Engineer: The target is a PASTA domain-containing protein from Actinomycetes: MTSQAGGSTQLHSNDPATKVGAFYLDALAEQGWTTTSKYQGQHSTNVVAKRGREGVTVQVSPSGSGSSISVTTYPVP

The starting antibody Fv is: VH: DVQLQESGPSLVKPSQTLSLTCSVTGDSITNGAWSWIRKFPGNRLEYMGFVDLNGDTTYNPSLKSRISITRDTSKNQYYLDLNSVTTEDTATYYCANRLGTYWGQGTLVTVSA VL: DIVLTQSPATLSVTPGNSVSLSCRASQSINLDVHWYQQKSHESPRLLIKYASVSMSGIPSRFSGSGSGTDFTLSINSVETEDFGMYFCQQRYDENYTFGGGTKLEIK

Here is the predicted structure of the unmutated complex.
Amino acid sequence: MTSQAGGSTQLHSNDPATKVGAFYLDALAEQGWTTTSKYQGQHSTNVVAKRGREGVTVQVSPSGSGSSISVTTYPVP
Amino acid sequence: DVQLQESGPSLVKPSQTLSLTCSVTGDSITNGAWSWIRKFPGNRLEYMGFVDLNGDTTYNPSLKSRISITRDTSKNQYYLDLNSVTTEDTATYYCANRLGTYWGQGTLVTVSA
Amino acid sequence: DIVLTQSPATLSVTPGNSVSLSCRASQSINLDVHWYQQKSHESPRLLIKYASVSMSGIPSRFSGSGSGTDFTLSINSVETEDFGMYFCQQRYDENYTFGGGTKLEIK
């Protein structure tokens, strides 16, 4: 029996973390996600959002001269 | 390019409903979230609310009892209804996308007996 | 409600000089402040989003900074086309309140 886990995707961008974070915050809002928690710093963005029974977490952090992005999706009650 | 245009009456009597239309061209309104903002005399801006791509609405709490934002996807239009207006509702009304990257030209609505 | 206080209300400047416009939030809003310009008889124009991220096509003399409660819009070497109203907006919650504005005018 497999445990239930959300999907996860790792991405890279050549842009700074603040710019990439701004992009994802705008994209989530435009696609109907309601942000339930967020942290926005000069070096990282962490967002938790929901849309109906779907949840998403987006984490953006520096990676080299650019940024690393982790997108994790999961069901919510 | 996305373009927004407000239309509706420029004069509304107190206690009536202020009704405005925003016509959107260049994209389907089902692809975004759409808002109304107003600017009072004296240059104060107030965000009134938005309708999202699923048709769900979020309103400024100070207006929640009087405001309705609706849309007609077949006409690619969305609407503002503001009930029970007073002279304090005199303002220039703008339609804009939720994130404020596209704006209409604005329309002045005067509420006067 | 999250209140944004802009200061000064009016800022008189000779073209070529630099200015800073202040926006202060009544609570921490992370970086979720957005700056608009509105010239006479025009609609607002988004300049800076998320405190420091410039919109495409905005002149490089405009920049934003700050975090938490204190935010600044800076204009290096003001040009005559820059005169008008400047507003900050928060999007930390879904009641996207605006500041009261700063009028930038010729000295």

Analyst: All structures and binding effects here are computed estimates, untested by experiment.

Engineer: Numbering each chain sequentially, with HC for heavy and LC for light, LC Tyr92 grazes target Lys38. Does LC tyrosine 92 to tryptophan improve complementarity?

Analyst: No, predicted binding is about unchanged. The larger ring rests against Lys38 without evident benefit, so the starting design remains our reference, the best so far.

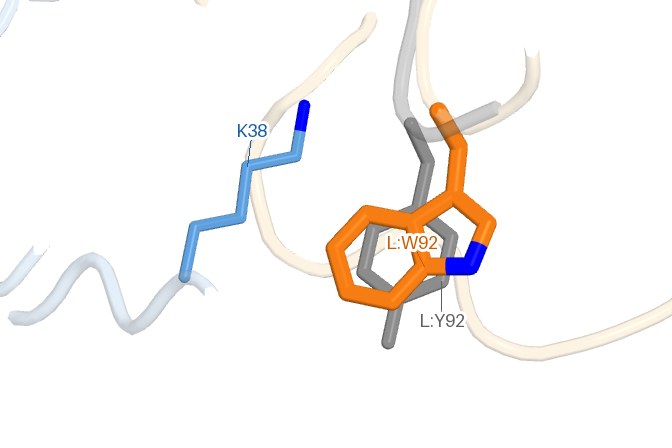
LC tyrosine 92 to tryptophan, with the old side chain gray, the new one orange and target Lys38 blue. Dashes in these pictures mark polar contacts in a single prediction; the discussion ignores those that don't recur across predictions.

Engineer: HC Leu99 lies against Asp26 and Glu30 on the target helix. Give me a call on HC leucine 99 to glycine: keep, cut, or indifferent?

Analyst: Cut; predicted binding worsens sharply. The mutant has no reliable placement on the target. Glycine removes the side chain and adds flexibility, probably depriving CDR-H3 of its support against the helix.

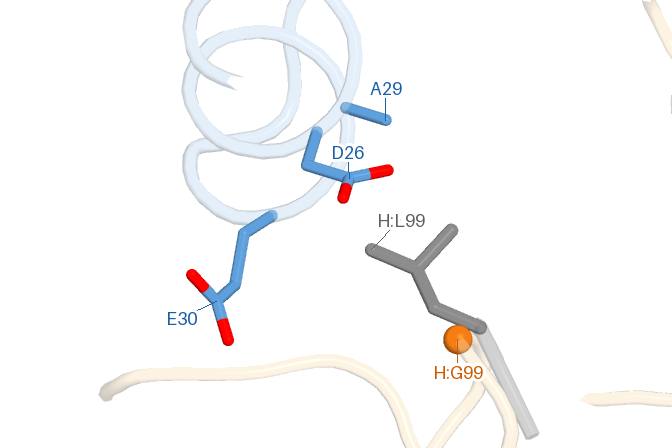
HC leucine 99 to glycine, with target Asp26, Ala29 and Glu30.

Engineer: While HC Leu99 meets that helix, LC Asp32 forms a salt bridge with target Lys38. What follows from HC leucine 99 to isoleucine plus LC aspartate 32 to leucine?

Analyst: Decline, predicted to be large. No dependable complex emerges. Leucine cannot pair with lysine's charge, and isoleucine branches closer to the backbone, so either replacement could be responsible.

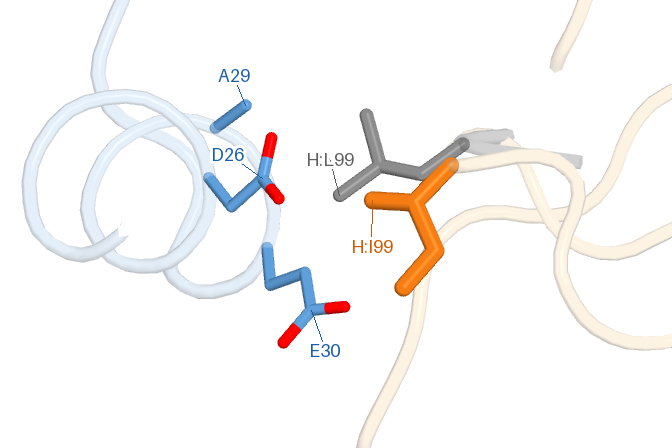
HC leucine 99 to isoleucine, overlaid on the reference pose beside target Asp26, Ala29 and Glu30.

Engineer: HC Asn31 brushes target Glu30. LC Tyr50 sits against target Ala22, Leu25, Asp26 and Gln40, and hydrogen-bonds to Asp26. Does HC asparagine 31 to glycine with LC tyrosine 50 to methionine improve the fit?

Analyst: No, predicted binding is far worse, and the binding arrangement becomes uncertain. Losing the well-connected ring is the likelier cause, although the pair leaves that unproven.

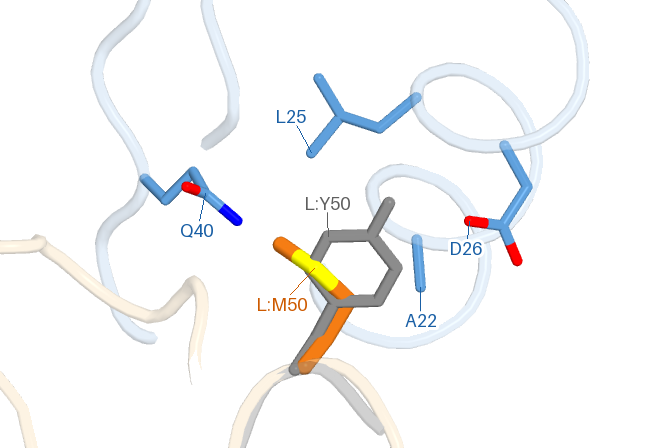
LC tyrosine 50 to methionine, overlaid on the reference pose beside target Ala22, Leu25, Asp26 and Gln40.

Engineer: LC aspartate 32 to asparagine alters only the salt-bridge partner of target Lys38. Keep, cut, or indifferent?

Analyst: Cut; modelled binding falls steeply, with no trustworthy pose. Asparagine is nearly the same size but neutral, which suggests that the negative charge matters. That also fits the earlier mutant carrying leucine here.

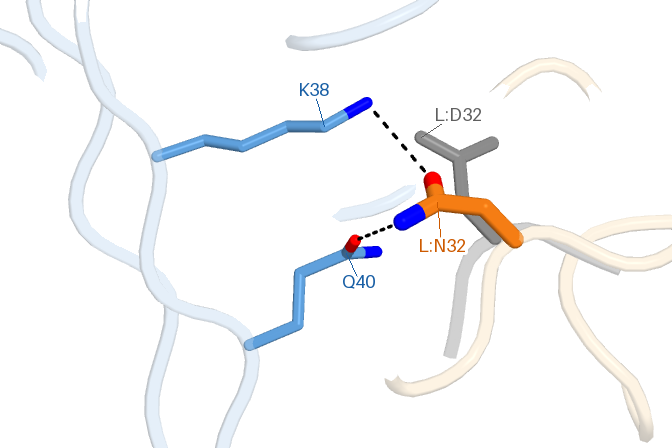
LC aspartate 32 to asparagine, with target Lys38 and Gln40.

Engineer: HC Gly32 just reaches target Glu30, and HC Leu99 leans on Asp26 and Glu30. Describe HC glycine 32 to asparagine plus HC leucine 99 to asparagine.

Analyst: Decline, by prediction. Both asparagines hydrogen-bond to Glu30, and HC Asn99 also rests against it and bonds to the target's Asp26 backbone. These polar groups may pay more to shed water than their bonds return, though their separate effects are unknown.

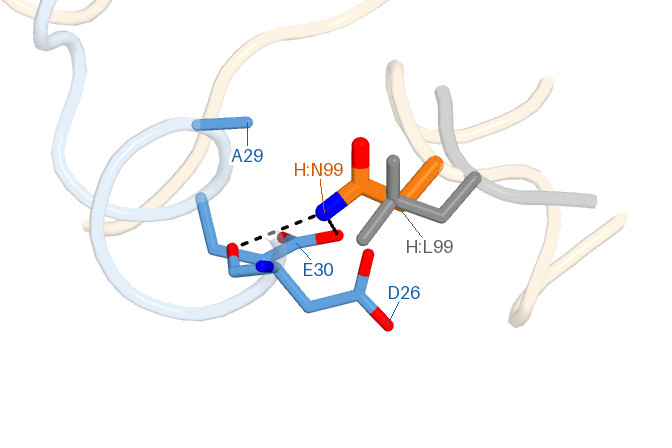
HC leucine 99 to asparagine, with target Asp26, Ala29 and Glu30.

Engineer: LC Tyr50 combines ring packing with a hydrogen bond to target Asp26. Does LC tyrosine 50 to phenylalanine improve complementarity?

Analyst: No, computed binding worsens. The ring still meets target Ala22, Leu25, Asp26 and Gln40, but the hydrogen bond is gone. Since only the hydroxyl is removed, its bond to the carboxylate appears valuable.

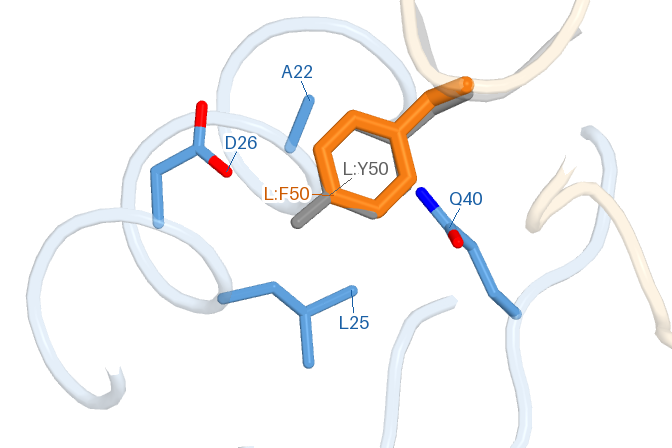
LC tyrosine 50 to phenylalanine, with target Ala22, Leu25, Asp26 and Gln40.

Engineer: LC Asn30 skims Lys38, Tyr39 and Gln40 on a target strand. What is your call on LC asparagine 30 to aspartate?

Analyst: Keep; predicted binding improves, and this mutant becomes the reference. LC Asp30 settles against Gln40 and hydrogen-bonds to its backbone, while LC Arg91 loses a backbone bond to Lys38. A carboxylate is a strong hydrogen-bond acceptor and may anchor CDR-L1 to the strand more firmly.

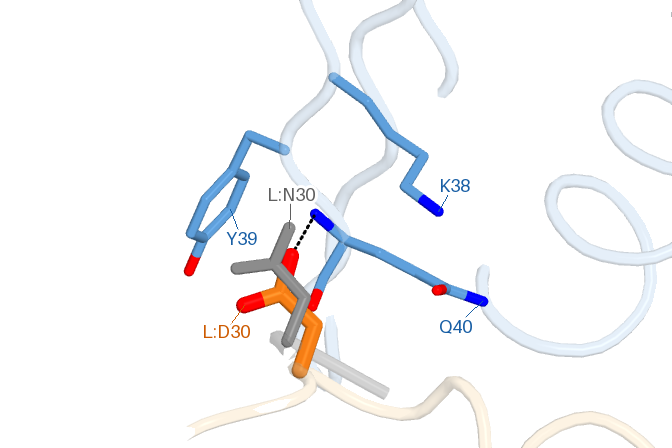
LC asparagine 30 to aspartate, with target Lys38, Tyr39 and Gln40.

Engineer: HC Gly100 has no stable target contact, and LC Tyr92 still grazes target Lys38. A verdict on HC glycine 100 to leucine with LC tyrosine 92 to tryptophan?

Analyst: Improvement, as modelled, so both join the reference. LC Trp92 lies against Lys38, HC Leu100 finds no steady partner, and HC Leu53 loses packing with target Gly32. Tryptophan alone is neutral in the starting design, so leucine may shape CDR-H3 or the replacements may cooperate; the contacts don't settle it.

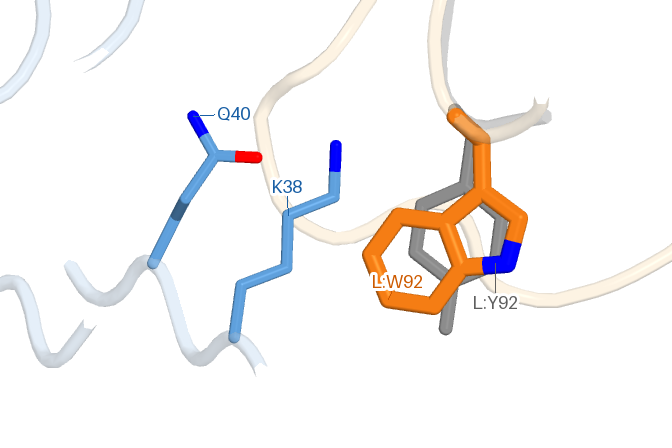
LC tyrosine 92 to tryptophan, with target Lys38 and Gln40.

Engineer: LC Asp30 holds the backbone of target Gln40, and LC Leu31 covers target Gln40 and Gly41. Does LC aspartate 30 to glutamate with LC leucine 31 to serine improve the fit?

Analyst: No, binding is expected to worsen. Glutamate keeps the backbone bond but shifts its packing to target Tyr39. Serine scarcely reaches Gln40, and LC Tyr50 loses its packing there too. Thinner coverage of Gln40 is a plausible cause.

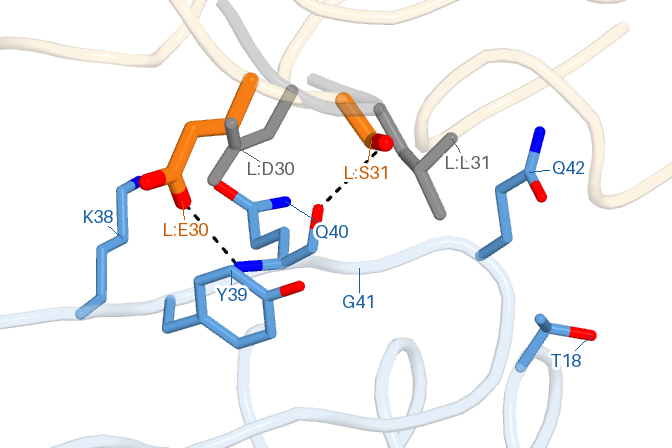
LC aspartate 30 to glutamate and leucine 31 to serine, with target residues including Tyr39, Gln40 and Gly41.

Engineer: HC glycine 32 to lysine changes a residue in marginal contact with target Glu30. Keep, cut, or indifferent?

Analyst: Indifferent; predicted binding is flat, and the reference stays. Lysine only brushes Glu30, forming no salt bridge, although LC Arg91 regains its backbone bond to target Lys38. Simply placing an opposite charge nearby seems insufficient.

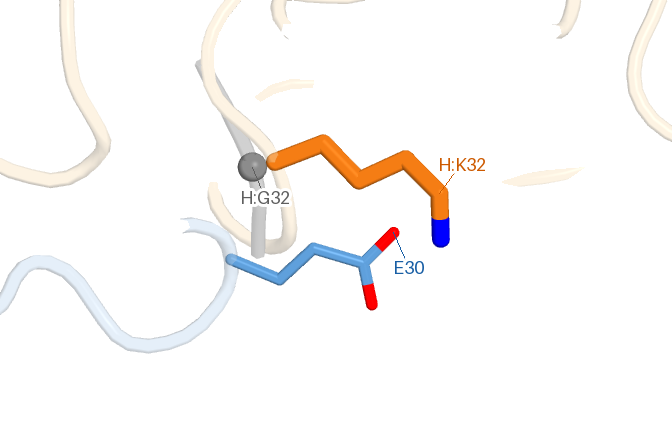
HC glycine 32 to lysine, with target Glu30.

Engineer: LC Leu31 covers target Gln40 and Gly41, while LC Tyr50 spans the helix and Gln40. A verdict on LC leucine 31 to asparagine plus LC tyrosine 50 to histidine?

Analyst: Decline, and a steep one in the predictions. Asparagine keeps Gln40 but loses Gly41. Histidine hydrogen-bonds to target Asp26 and Gln40, yet packs only against Ala22 and Leu25. LC Val53 also loses target Lys19. New contacts from LC Asp32 and Arg91 to the strand apparently cannot offset the lost packing.

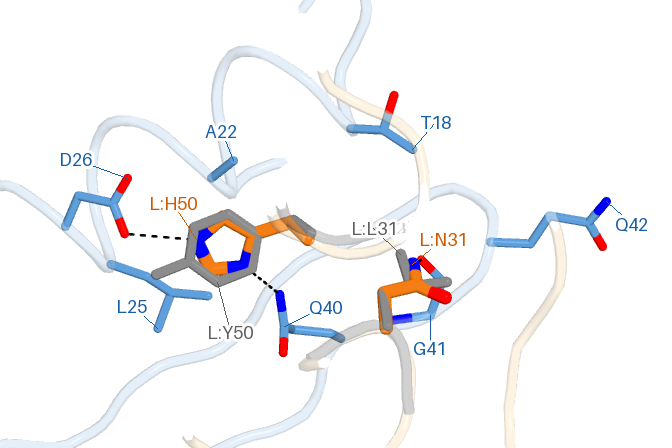
LC tyrosine 50 to histidine and leucine 31 to asparagine, with target residues including Ala22, Leu25, Asp26, Gln40 and Gly41.

Engineer: HC Asn54 makes no consistent contact with the target. Does HC asparagine 54 to glutamine improve complementarity?

Analyst: No, computed binding is about the same, so asparagine stays. The longer amide just reaches target Gly32 and Arg51, probably too lightly to matter. The backbone bond from LC Arg91 to target Lys38 reappears, again without evident benefit.

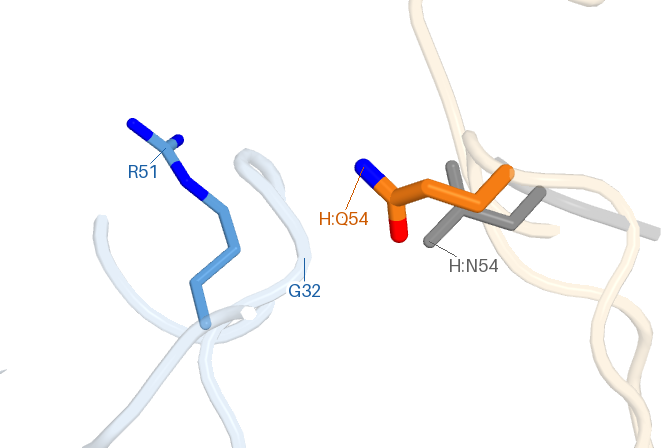
HC asparagine 54 to glutamine, with target Gly32 and Arg51.

Engineer: HC Leu53 rests on target Gln31, and LC Val53 on target Lys19. Your call on HC leucine 53 to proline with LC valine 53 to isoleucine?

Analyst: Keep; modelled binding improves, and both enter the reference. Each retains its partner. HC Asp52 gains packing against target Gly32 and HC Arg98 against target Ala29, while LC Arg91 recovers its backbone bond. Proline may stiffen CDR-H2 and isoleucine may cover Lys19 better, but neither can be credited alone.

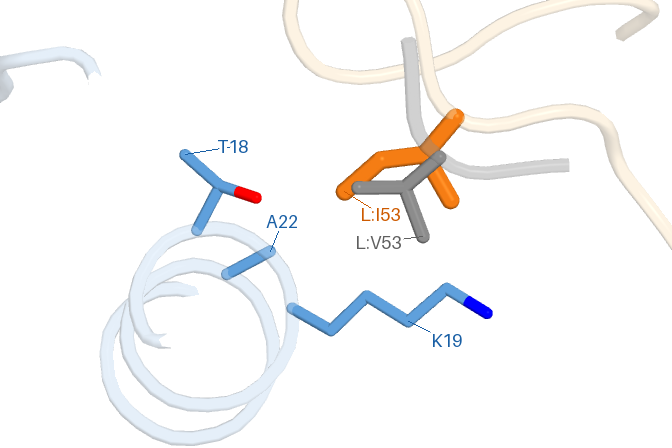
LC valine 53 to isoleucine, with target Thr18, Lys19 and Ala22.

Engineer: HC Ala33 lightly touches target Ala29 and Glu30, and HC Thr58 has no steady target partner. A verdict on HC alanine 33 to serine plus HC threonine 58 to tyrosine?

Analyst: Unchanged, by prediction, so neither is carried forward. Serine hydrogen-bonds to the Glu30 backbone through both its side chain and its own backbone, while tyrosine makes no lasting contact. The new bonds may merely replace bonds to water.

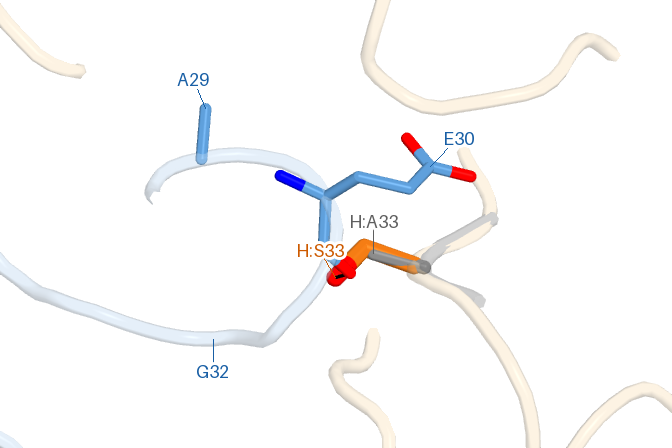
HC alanine 33 to serine, with target Ala29, Glu30 and Gly32.

Engineer: LC Asp30 grips target Gln40, and LC Trp92 meets target Lys38 through packing and a backbone bond. Does LC aspartate 30 to glycine with LC tryptophan 92 to aspartate improve the fit?

Analyst: No, predicted binding worsens. LC Asp92 forms a salt bridge with Lys38, but glycine lets go of the target and LC Arg91 loses its backbone bond. The added charge pair seems a poor exchange for the ring packing and the Gln40 anchor together.

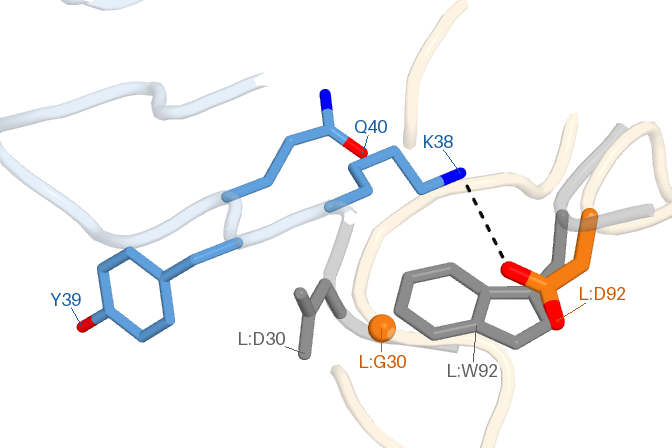
LC aspartate 30 to glycine and tryptophan 92 to aspartate, with target Lys38, Tyr39 and Gln40.

Engineer: LC Ile29 grazes target Gln40, and LC Tyr50 bridges the helix and strand. Keep, cut, or indifferent on LC isoleucine 29 to arginine with LC tyrosine 50 to leucine?

Analyst: Cut; computed binding is far worse. Arginine finds no stable target contact, and leucine keeps target Ala22 and Gln40 but loses Leu25 and Asp26. LC Arg91 and Trp92 lose their backbone bonds to target Lys38, though HC Ala33 gains one to target Glu30. Losing tyrosine probably hurts again, but arginine could also disturb CDR-L1.

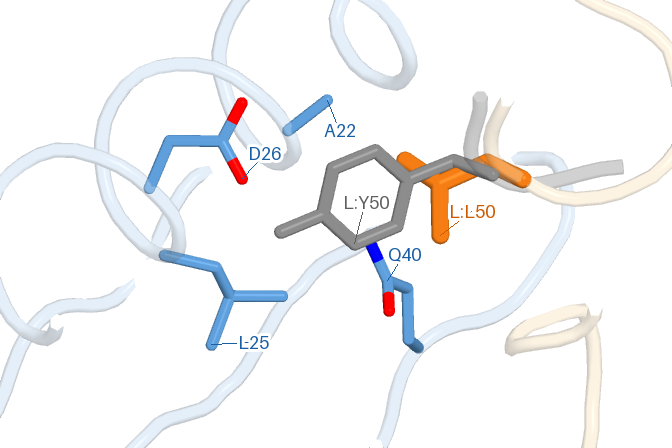
LC tyrosine 50 to leucine, with target Ala22, Leu25, Asp26 and Gln40.

Engineer: HC Ala33 sits at the edge of target Ala29 and Glu30. What is the binding consequence of HC alanine 33 to serine alone?

Analyst: None of note is predicted, and the reference stays. The hydroxyl bonds to the Glu30 backbone, but as in the paired mutant, that seems only to repay the cost of leaving water.

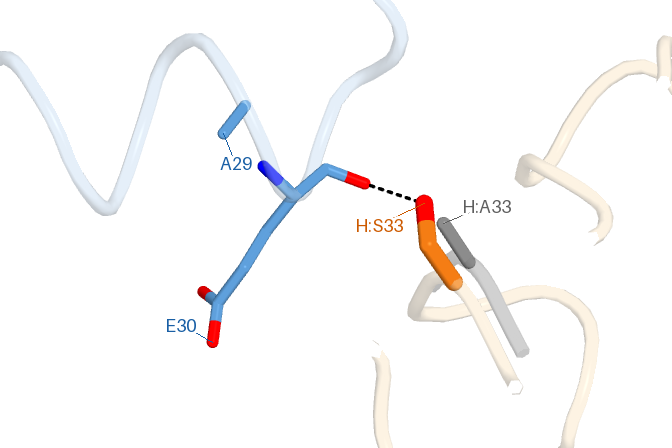
HC alanine 33 to serine, with target Ala29 and Glu30.

Engineer: Which design is best overall?

Analyst: The current reference, with a confidently modelled interface and far better predicted binding than the start. It carries HC leucine 53 to proline and glycine 100 to leucine, plus LC asparagine 30 to aspartate, valine 53 to isoleucine and tyrosine 92 to tryptophan.

Its sequence is: VH: DVQLQESGPSLVKPSQTLSLTCSVTGDSITNGAWSWIRKFPGNRLEYMGFVDPNGDTTYNPSLKSRISITRDTSKNQYYLDLNSVTTEDTATYYCANRLLTYWGQGTLVTVSA VL: DIVLTQSPATLSVTPGNSVSLSCRASQSIDLDVHWYQQKSHESPRLLIKYASISMSGIPSRFSGSGSGTDFTLSINSVETEDFGMYFCQQRWDENYTFGGGTKLEIK

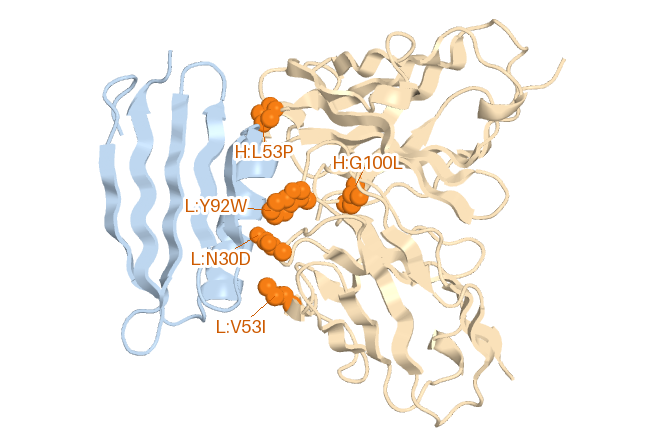
The whole final complex, with the target pale blue, the binder pale orange and side chains that differ from the start as orange spheres.

Engineer: What does this target want from a binder?

Analyst: The predictions favor a grip on both helix and strand. Single replacements support tyrosine at LC 50 for target Asp26, a negative charge at LC 32 for target Lys38, aspartate at LC 30 for the target's Gln40 backbone, and leucine's bulk at HC 99 against the helix.

Paired replacements give less certain support to nonpolar packing: LC Leu31, Ile53 and Trp92 on target Gln40, Lys19 and Lys38 respectively, and HC Pro53 on target Gln31. HC Leu100 may help indirectly. In the final model, LC Lys49 and Arg91 also form salt bridges with target Asp26, HC Arg98 bonds to the target's Ala29 backbone, and LC Glu94 bonds to target Thr34, though no mutant tests these.

The predictions argue against neutralizing LC Asp32, trimming LC Tyr50, or trading packed side chains for smaller polar ones, even when new hydrogen bonds or salt bridges appear. Extra polar groups at the fringe bring little expected gain.